The target is a RanBP2-type domain-containing protein from a Marinimicrobia bacterium, or possibly one domain of it. Its binding site spans a helical face and a neighboring patch of strands and loops rich in aromatic residues.

Target sequence: MNYQLIYKAANSHEAHFIQGLLKRRSIKSQLLGENLSIAIGELPIEAMQVDILVPKNQLPESEKIISNYEKNLSLDNQDREWKCEKCNKLNPFNFDICWNCKQ

The starting design, a helical minibinder of 73 residues: QPLLEAFKEQLRKYKDEDEILINSYIYYRWLRRRMGYSNEEILEFFRPVYESLLSPEEAEEFIEILRDFIYNQ

This is the structural model for those sequences.
């Protein structure tokens, strides 16, 4: 059939998040590896890799969504944040100004 | 309160609804991990944020989408 791989999610949680973004745009996606990883056992669900596939005829729009996702999240790993020089409060990575100081 | 206002300002800069949702997910992870909020506290935290950016109908839609992202596997 006419499905193509567009992204390898790090775990099931990420895969379903991206599938939700695709679904909002009426893009049917399939997830592979979620069931195939089940036999590995002791890994948390979030640690299992999952392939995301989309219909070939929706590939351009799907790639735009993935690109947008990667732009916003690929540099935004779990611990990315910055500390305000003025008040020492921690801020999420992509806050332009400190949430406490508003500067 | 200052954190709430900061999230309103930060999310207002995004034009694309997908960017709003992606960054909401990023901020959800930060709130949970670094600020100790529970999942339900985060959802209720985002409600006024979305209401400041979107129509009431759209804000409720976005809350349910975020809920699905948080709880769906």
């Amino acid at each position: 059939m006419n499905y193509q791989l567009i992204y390898k999610a790090a775990n099931s949680h990420e895969a379903h998040f991206i599938q939700g973004l695709l679904k909002r745009r009426s893009i049917k996606s399939q997830l592979l590896g979620e069931n195939l990883s089940i036999a590995i056992g002791e890994l948390p669900i979030e640690a299992m890799q999952v392939d995301i596939l989309v219909p070939k005829n929706q590939l351009p729009e799907s790639e735009k969504i993935i690109s947008n996702y990667e732009k916003n999240l690929s540099l935004d790993n779990q611990d990315r944040e910055w500390k305000c020089e003025k008040c020492n409060k921690l801020n999420p990575f992509n806050f332009d100004i400190c949430w406490n100081c508003k500067q | 309160q200052p954190l709430l206002e900061a999230f309103k300002e930060q999310l207002r800069k995004y034009k694309d609804e997908d960017e709003i949702l992606i960054n909401s997910y990023i901020y959800y992870r930060w709130l949970r991990r670094r600020m100790g909020y529970s999942n339900e506290e985060i959802l209720e935290f985002f409600r006024p944020v979305y209401e400041s950016l979107l129509s009431p109908e759209e804000a409720e839609e976005f809350i349910e989408i975020l809920r699905d992202f948080i709880y769906n596997q």

All structures and outcomes here are computed predictions, untested by experiment. Each mutant is made from the best design so far, called the parent.

## R33L+F62I

Q: Binder Arg33 forms a salt bridge with target Asp79, and binder Phe62 grazes target Arg24. True or false: R33L+F62I changes predicted binding very little.

A: False; it deteriorates, and the parent stays. Leu33 only brushes Asp79, and Ile62 has no steady partner. The binder also loses hydrogen bonds to target Asn94. Either mutation could be responsible.

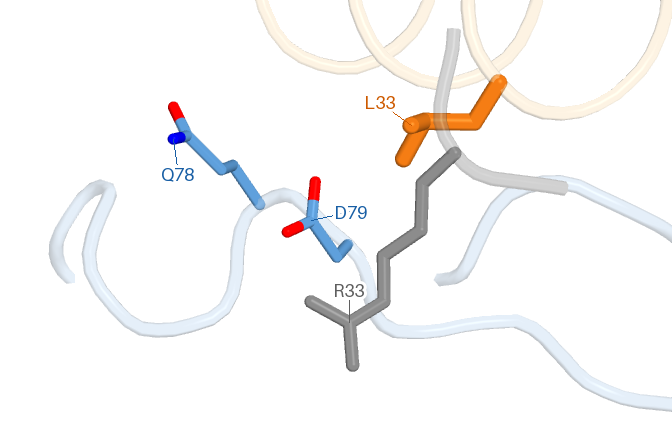
R33L beside target Gln78 and Asp79, with the old side chain gray, the new one orange and target residues blue. Each close-up shows one of several predicted models, with close polar atoms joined by dashes; the description keeps to bonds found in a majority of the models.

## D16L

Q: Binder Asp16, in a loop, lightly touches target Arg25 and Asn68. Where does D16L stand relative to the parent?

A: Behind it in predicted binding. Leu16 makes no lasting contact, and nearby binder Asp18 and Leu21 let go of target Arg24. The aspartate may help position the start of helix 2.

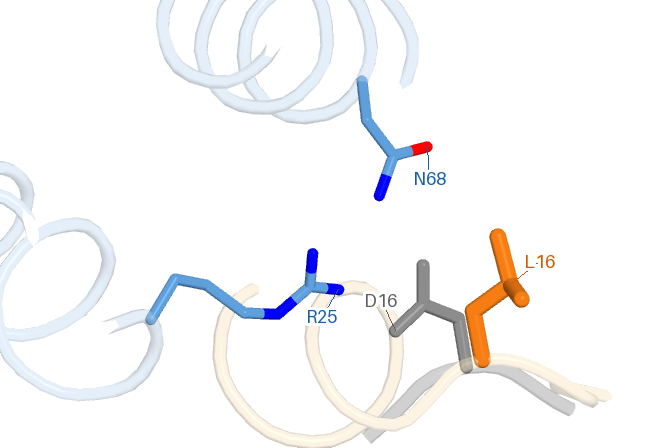
D16L with target Arg25 and Asn68.

## I26V+Y27L

Q: In binder helix 2, Ile26 rests on target Leu73, while Tyr27 lies against target Pro92, Asn94 and Phe95 and hydrogen-bonds to Asn94. What is the net effect of I26V+Y27L?

A: Essentially none on predicted binding, so the parent stays. Val26 touches target Leu73 and Phe93, while Leu27 keeps Pro92 and Phe95 but gives up Asn94. New packing may offset the lost hydrogen bond.

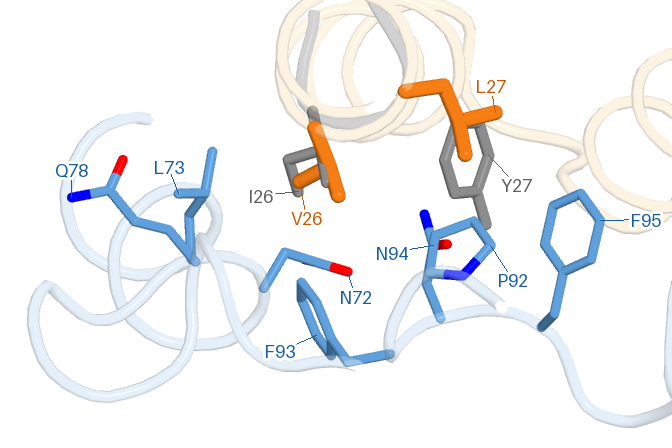
I26V+Y27L among target Asn72, Leu73, Gln78 and Pro92 through Phe95.

## I22L+F62I

Q: Binder Ile22 nestles among target Phe17, Leu21, Tyr69 and Asn72, and binder Phe62 skims target Arg24. True or false: I22L+F62I leaves predicted binding much the same.

A: False; it weakens. Leu22 keeps target Leu21 and picks up Leu73, but loses its other partners. Leucine's shape may suit this hollow poorly, though the paired mutation clouds the cause.

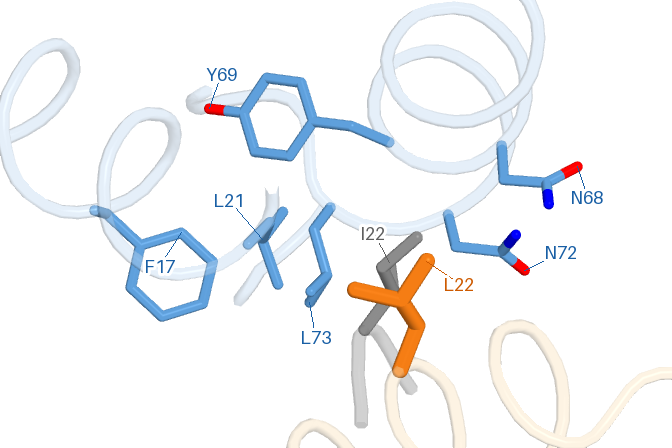
I22L among target Phe17, Leu21, Asn68, Tyr69, Asn72 and Leu73.

## Y27S

Q: Binder Tyr27 covers target Pro92 and Phe95 and hydrogen-bonds to Asn94. How does Y27S compare with the parent?

A: It comes out ahead in predicted binding and becomes the parent. Ser27 keeps the hydrogen bond without the ring's packing. Elsewhere, helix 2 gains contacts with target His13, Phe17 and Leu21. A small polar side chain may let the helix settle better, whereas leucine is bulkier and cannot make that bond.

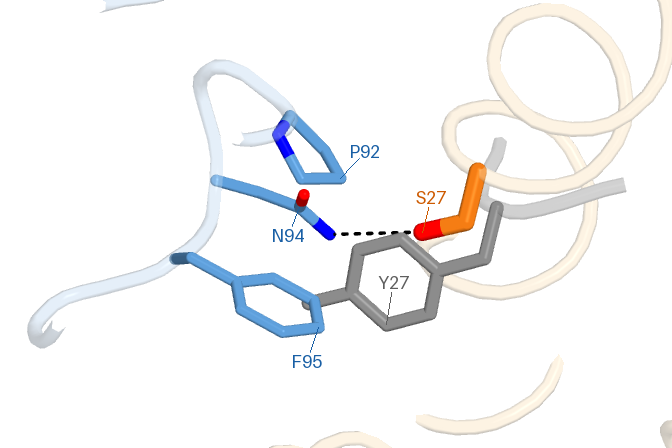
Y27S with target Pro92, Asn94 and Phe95.

## I65E

Q: Binder Ile65, in helix 4, sits against target Gly20 and Arg24. What does I65E do to binding overall?

A: A large net loss is predicted, and the mutant has no reliable bound position. Glycine has no side chain, so it leaves a shallow spot that a hydrophobic group can cover. Burying a carboxylate there probably costs more than the nearby arginine repays.

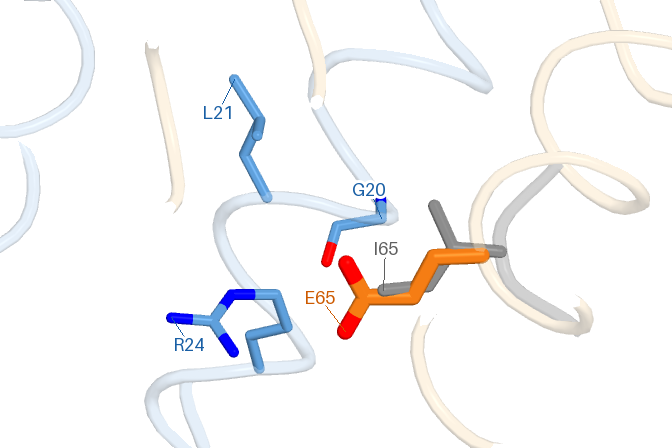
I65E laid onto the parent's pose, with target Gly20, Leu21 and Arg24.

## Q10E

Q: Binder Gln10, in helix 1, touches target Phe95 and hydrogen-bonds to the backbone of Asn94 and Asp96. True or false: Q10E makes little difference to predicted binding.

A: True, and the parent stays. Glu10 still touches Phe95 and bonds to the target backbone, now at Asp96 and Ile97. Glutamate accepts backbone hydrogen bonds well, but repulsion from Asp96 may cancel any benefit.

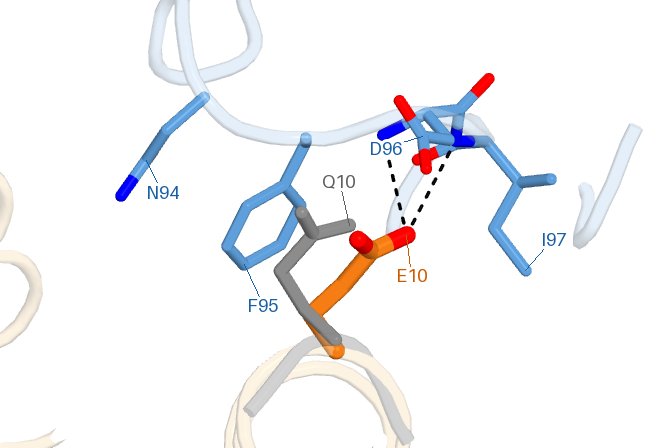
Q10E with target Asn94, Phe95, Asp96 and Ile97.

## F69Y

Q: Binder Phe69, in helix 4, lies against target His13, His16 and Phe17, and its backbone hydrogen-bonds to His13. Where does F69Y stand against the parent?

A: Behind it in modelled binding. Tyr69 keeps those neighbors but loses the hydrogen bond, and binder Tyr28 and Asn72 lose packing against the histidines. The added hydroxyl may disturb a close fit.

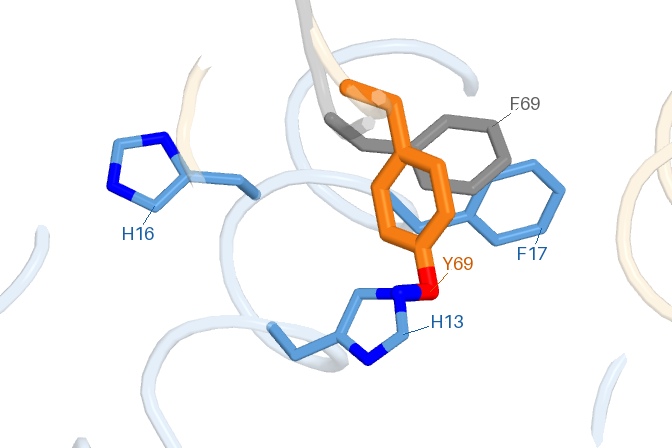
F69Y with target His13, His16 and Phe17.

## E61Y

Q: Binder Glu61, in helix 4, forms a salt bridge with target Arg24. What is the net effect of E61Y?

A: A loss in predicted binding. Tyr61 leans on Arg24 without pairing with its charge, and the helix loses contacts with target Gly20 and His13. The salt bridge plausibly helps hold helix 4 in place.

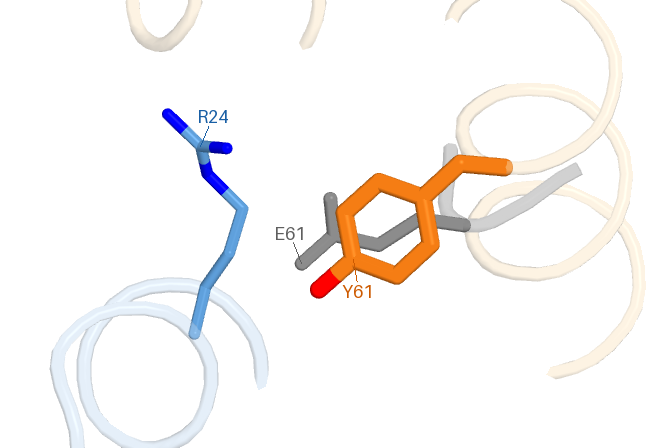
E61Y with target Arg24.

## F69Q

Q: The ring of binder Phe69 meets target His13, His16 and Phe17. True or false: F69Q hardly alters predicted binding.

A: False; it falls sharply. Gln69 still touches His13 and Phe17 but loses His16 and the backbone hydrogen bond, while binder Ile65 leaves target Gly20. A flexible amide seems a poor substitute for a flat, nonpolar ring.

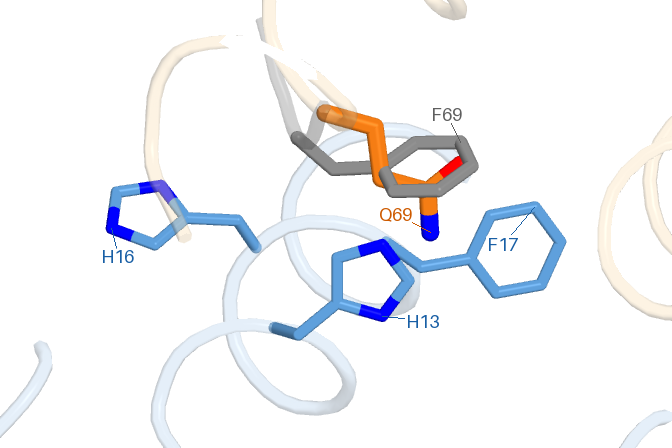
F69Q with target His13, His16 and Phe17.

## E19Y

Q: Binder Glu19, early in helix 2, makes only glancing contact with target Asn68 and Asn72. Where does E19Y place relative to the parent?

A: Behind it in predicted binding. Tyr19 rests on Asn72, but binder Asp18 loses target Leu21, and binder Leu21 loses target Arg24. Making room for the ring may displace more useful contacts.

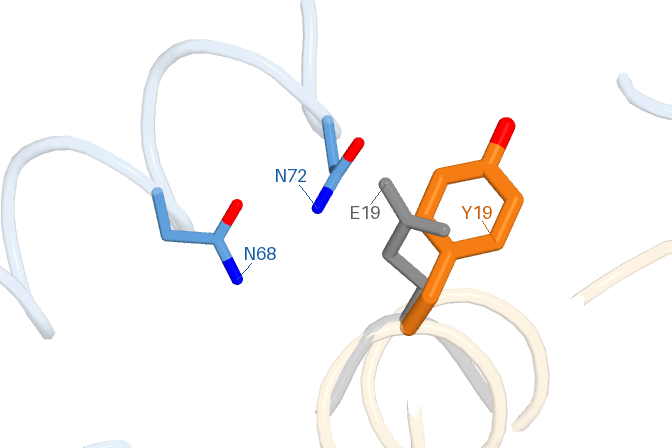
E19Y with target Asn68 and Asn72.

## I22L

Q: Binder Ile22 fills the space between target Phe17, Leu21, Tyr69 and Asn72. What is the net effect of I22L by itself?

A: A large loss in predicted binding, with the complex too uncertain to read contacts from. Leucine matches isoleucine in size but branches one carbon farther from the backbone. Both mutants carrying it fall behind, which suggests that shape matters here.

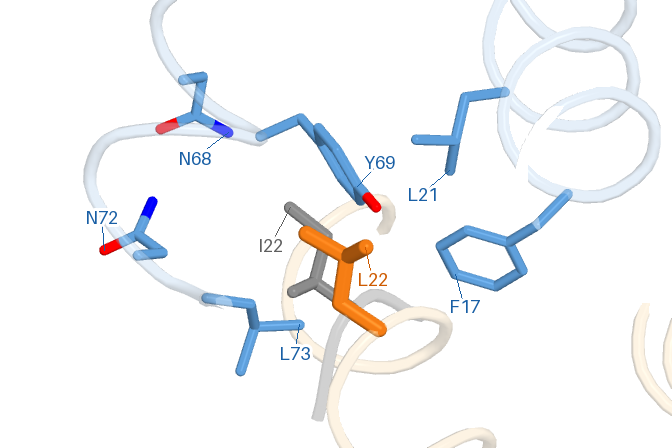
I22L with target Phe17, Leu21, Asn68, Tyr69, Asn72 and Leu73.

## R29E

Q: Binder Arg29, in helix 2, touches target Gln78 and forms a salt bridge with Asp79. True or false: R29E changes predicted binding very little.

A: False; it improves, and R29E joins Y27S in the parent. Glu29 has no steady target contact, and the binder also sheds a contact with target Arg24 and a hydrogen bond to His13. The contacts do not explain this gain.

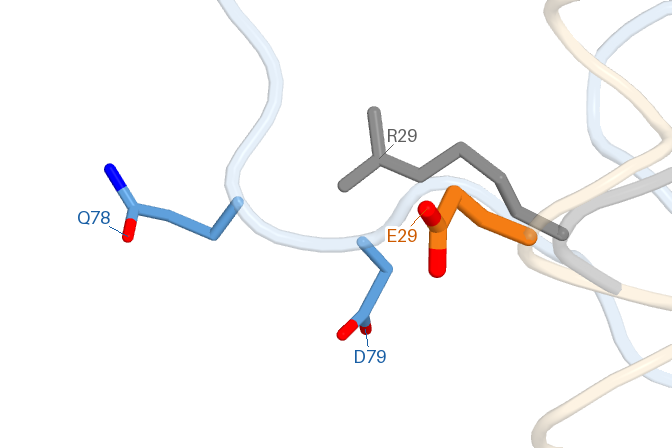
R29E with target Gln78 and Asp79.

## F69Y on the Y27S+R29E parent

Q: Binder Phe69 still sits against target His13, His16 and Phe17. Where does F69Y stand relative to this parent?

A: Far behind in predicted binding. Tyr69 loses His16, and binder Ser27 loses its hydrogen bond to target Asn94. A poor fit at this end may shift the binder across the site.

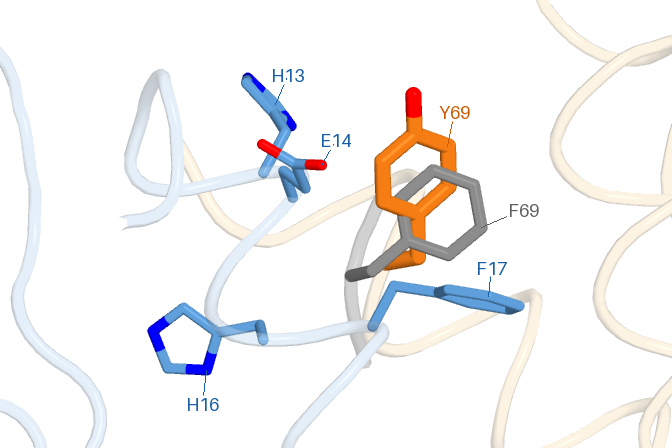
F69Y with target His13, Glu14, His16 and Phe17.

## I26L+Q73N

Q: Binder Ile26 contacts target Leu73 and Phe93, while Gln73, at the binder's tail, brushes target Ser12. What is the net effect of I26L+Q73N?

A: A gain in predicted binding, so both mutations are carried forward. Leu26 keeps only Phe93, and Asn73 grazes target His16. Binder Asn72 gains contact with target Ser12 and a hydrogen bond to the His13 backbone, while binder Arg34 moves its packing from target Leu90 to Glu81. A better-seated tail may contribute, but neither mutation can take the credit alone.

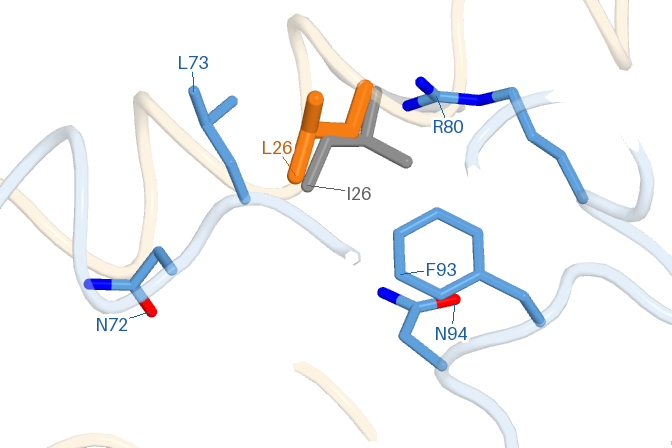
I26L with target Asn72, Leu73, Arg80, Phe93 and Asn94.

## F69Y after I26L+Q73N

Q: Binder Phe69 touches target His13, His16 and Phe17, with a backbone hydrogen bond to His13. True or false: in this parent, F69Y has little effect on predicted binding.

A: False; it drops steeply. Tyr69 loses His16 and the backbone bond. Binder Asn73 now reaches His13, but binder Asn72 loses its hold on target Ser12 and His13. The hydroxyl appears to unsettle the neighboring tail.

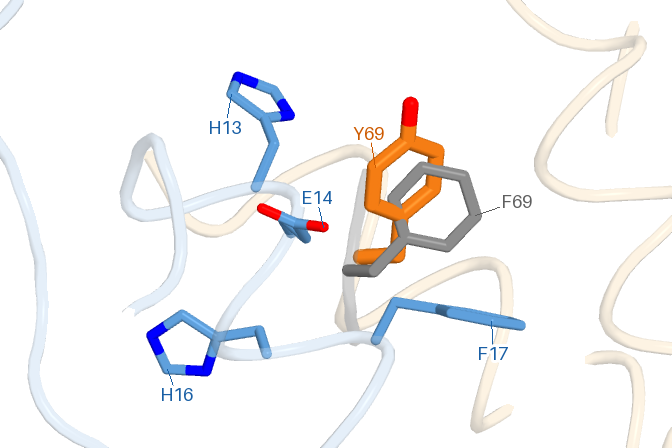
F69Y beside target His13, Glu14, His16 and Phe17.

## L3P

Q: Binder Leu3, near the start of helix 1, rests on target Trp99. How does L3P compare with the parent?

A: Level in predicted binding, so it is not kept. Pro3 still meets Trp99, as binder Trp30 and Met35 now do, while binder Ala6 loses target Phe95. Proline is probably tolerated because a helix's first turn does not need its backbone to donate a hydrogen bond.

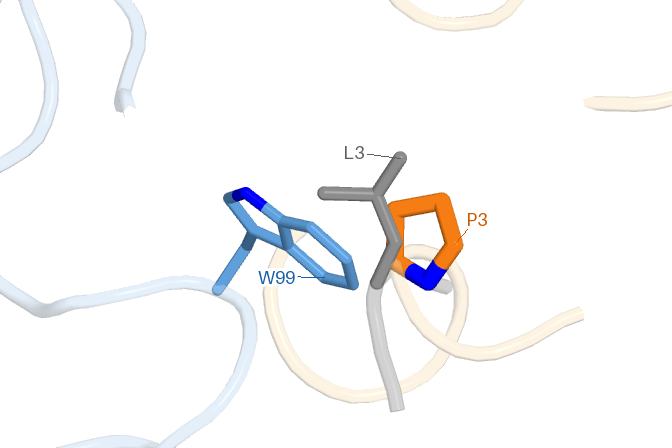
L3P with target Trp99.

## E61D+F69Y

Q: Binder Glu61 pairs with target Arg24, and binder Phe69 lies against target His13, His16 and Phe17. What is the net effect of E61D+F69Y?

A: A large loss in predicted binding. The shorter Asp61 has no steady partner, and Tyr69 hydrogen-bonds to His13 but loses His16. F69Y alone already costs this parent heavily, so the share due to E61D is unclear.

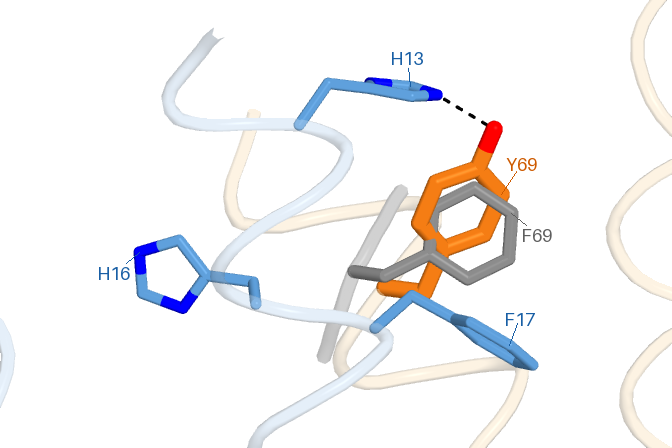
F69Y near target His13, His16 and Phe17.

## What this target wants

The best design carries I26L+Y27S+R29E+Q73N. It is predicted to bind far better than the starting design, with a confidently modelled interface.

Final sequence: QPLLEAFKEQLRKYKDEDEILINSYLSYEWLRRRMGYSNEEILEFFRPVYESLLSPEEAEEFIEILRDFIYNN

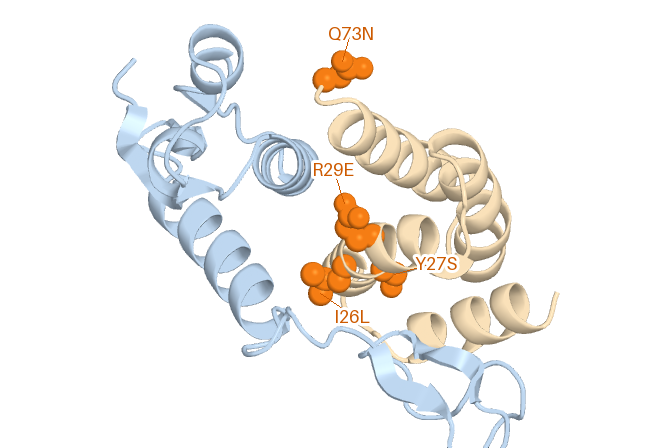
The final complex, with the target pale blue, the binder pale orange and side chains that differ from the start as orange spheres.

On the target's helical face, the predictions favor closely fitted nonpolar side chains. Binder Ile22 sits among target Phe17, Leu21, Tyr69 and Asn72, binder Ile65 covers target Gly20, and binder Phe69 meets target His13, His16 and Phe17. Leucine at 22, glutamate at 65, and tyrosine or glutamine at 69 are all disfavored.

Beside that core, the predictions favor acidic partners for target Arg24 and Arg25, supplied by binder Glu17, Asp18 and Glu61. Replacing binder Asp16 with leucine, or Glu19 or Glu61 with tyrosine, lowers predicted binding.

On the other patch, binder helix 1 covers target Phe95 and Trp99, and tolerates proline at 3 or glutamate at 10. Binder Leu26 meets target Phe93, while binder Trp30 and Arg34 engage target Glu81. Here the predictions favor serine over tyrosine at 27 and glutamate over arginine at 29, although neither makes a steady target contact in the final complex. A side chain that touches more of the target is not always the one the predictions prefer.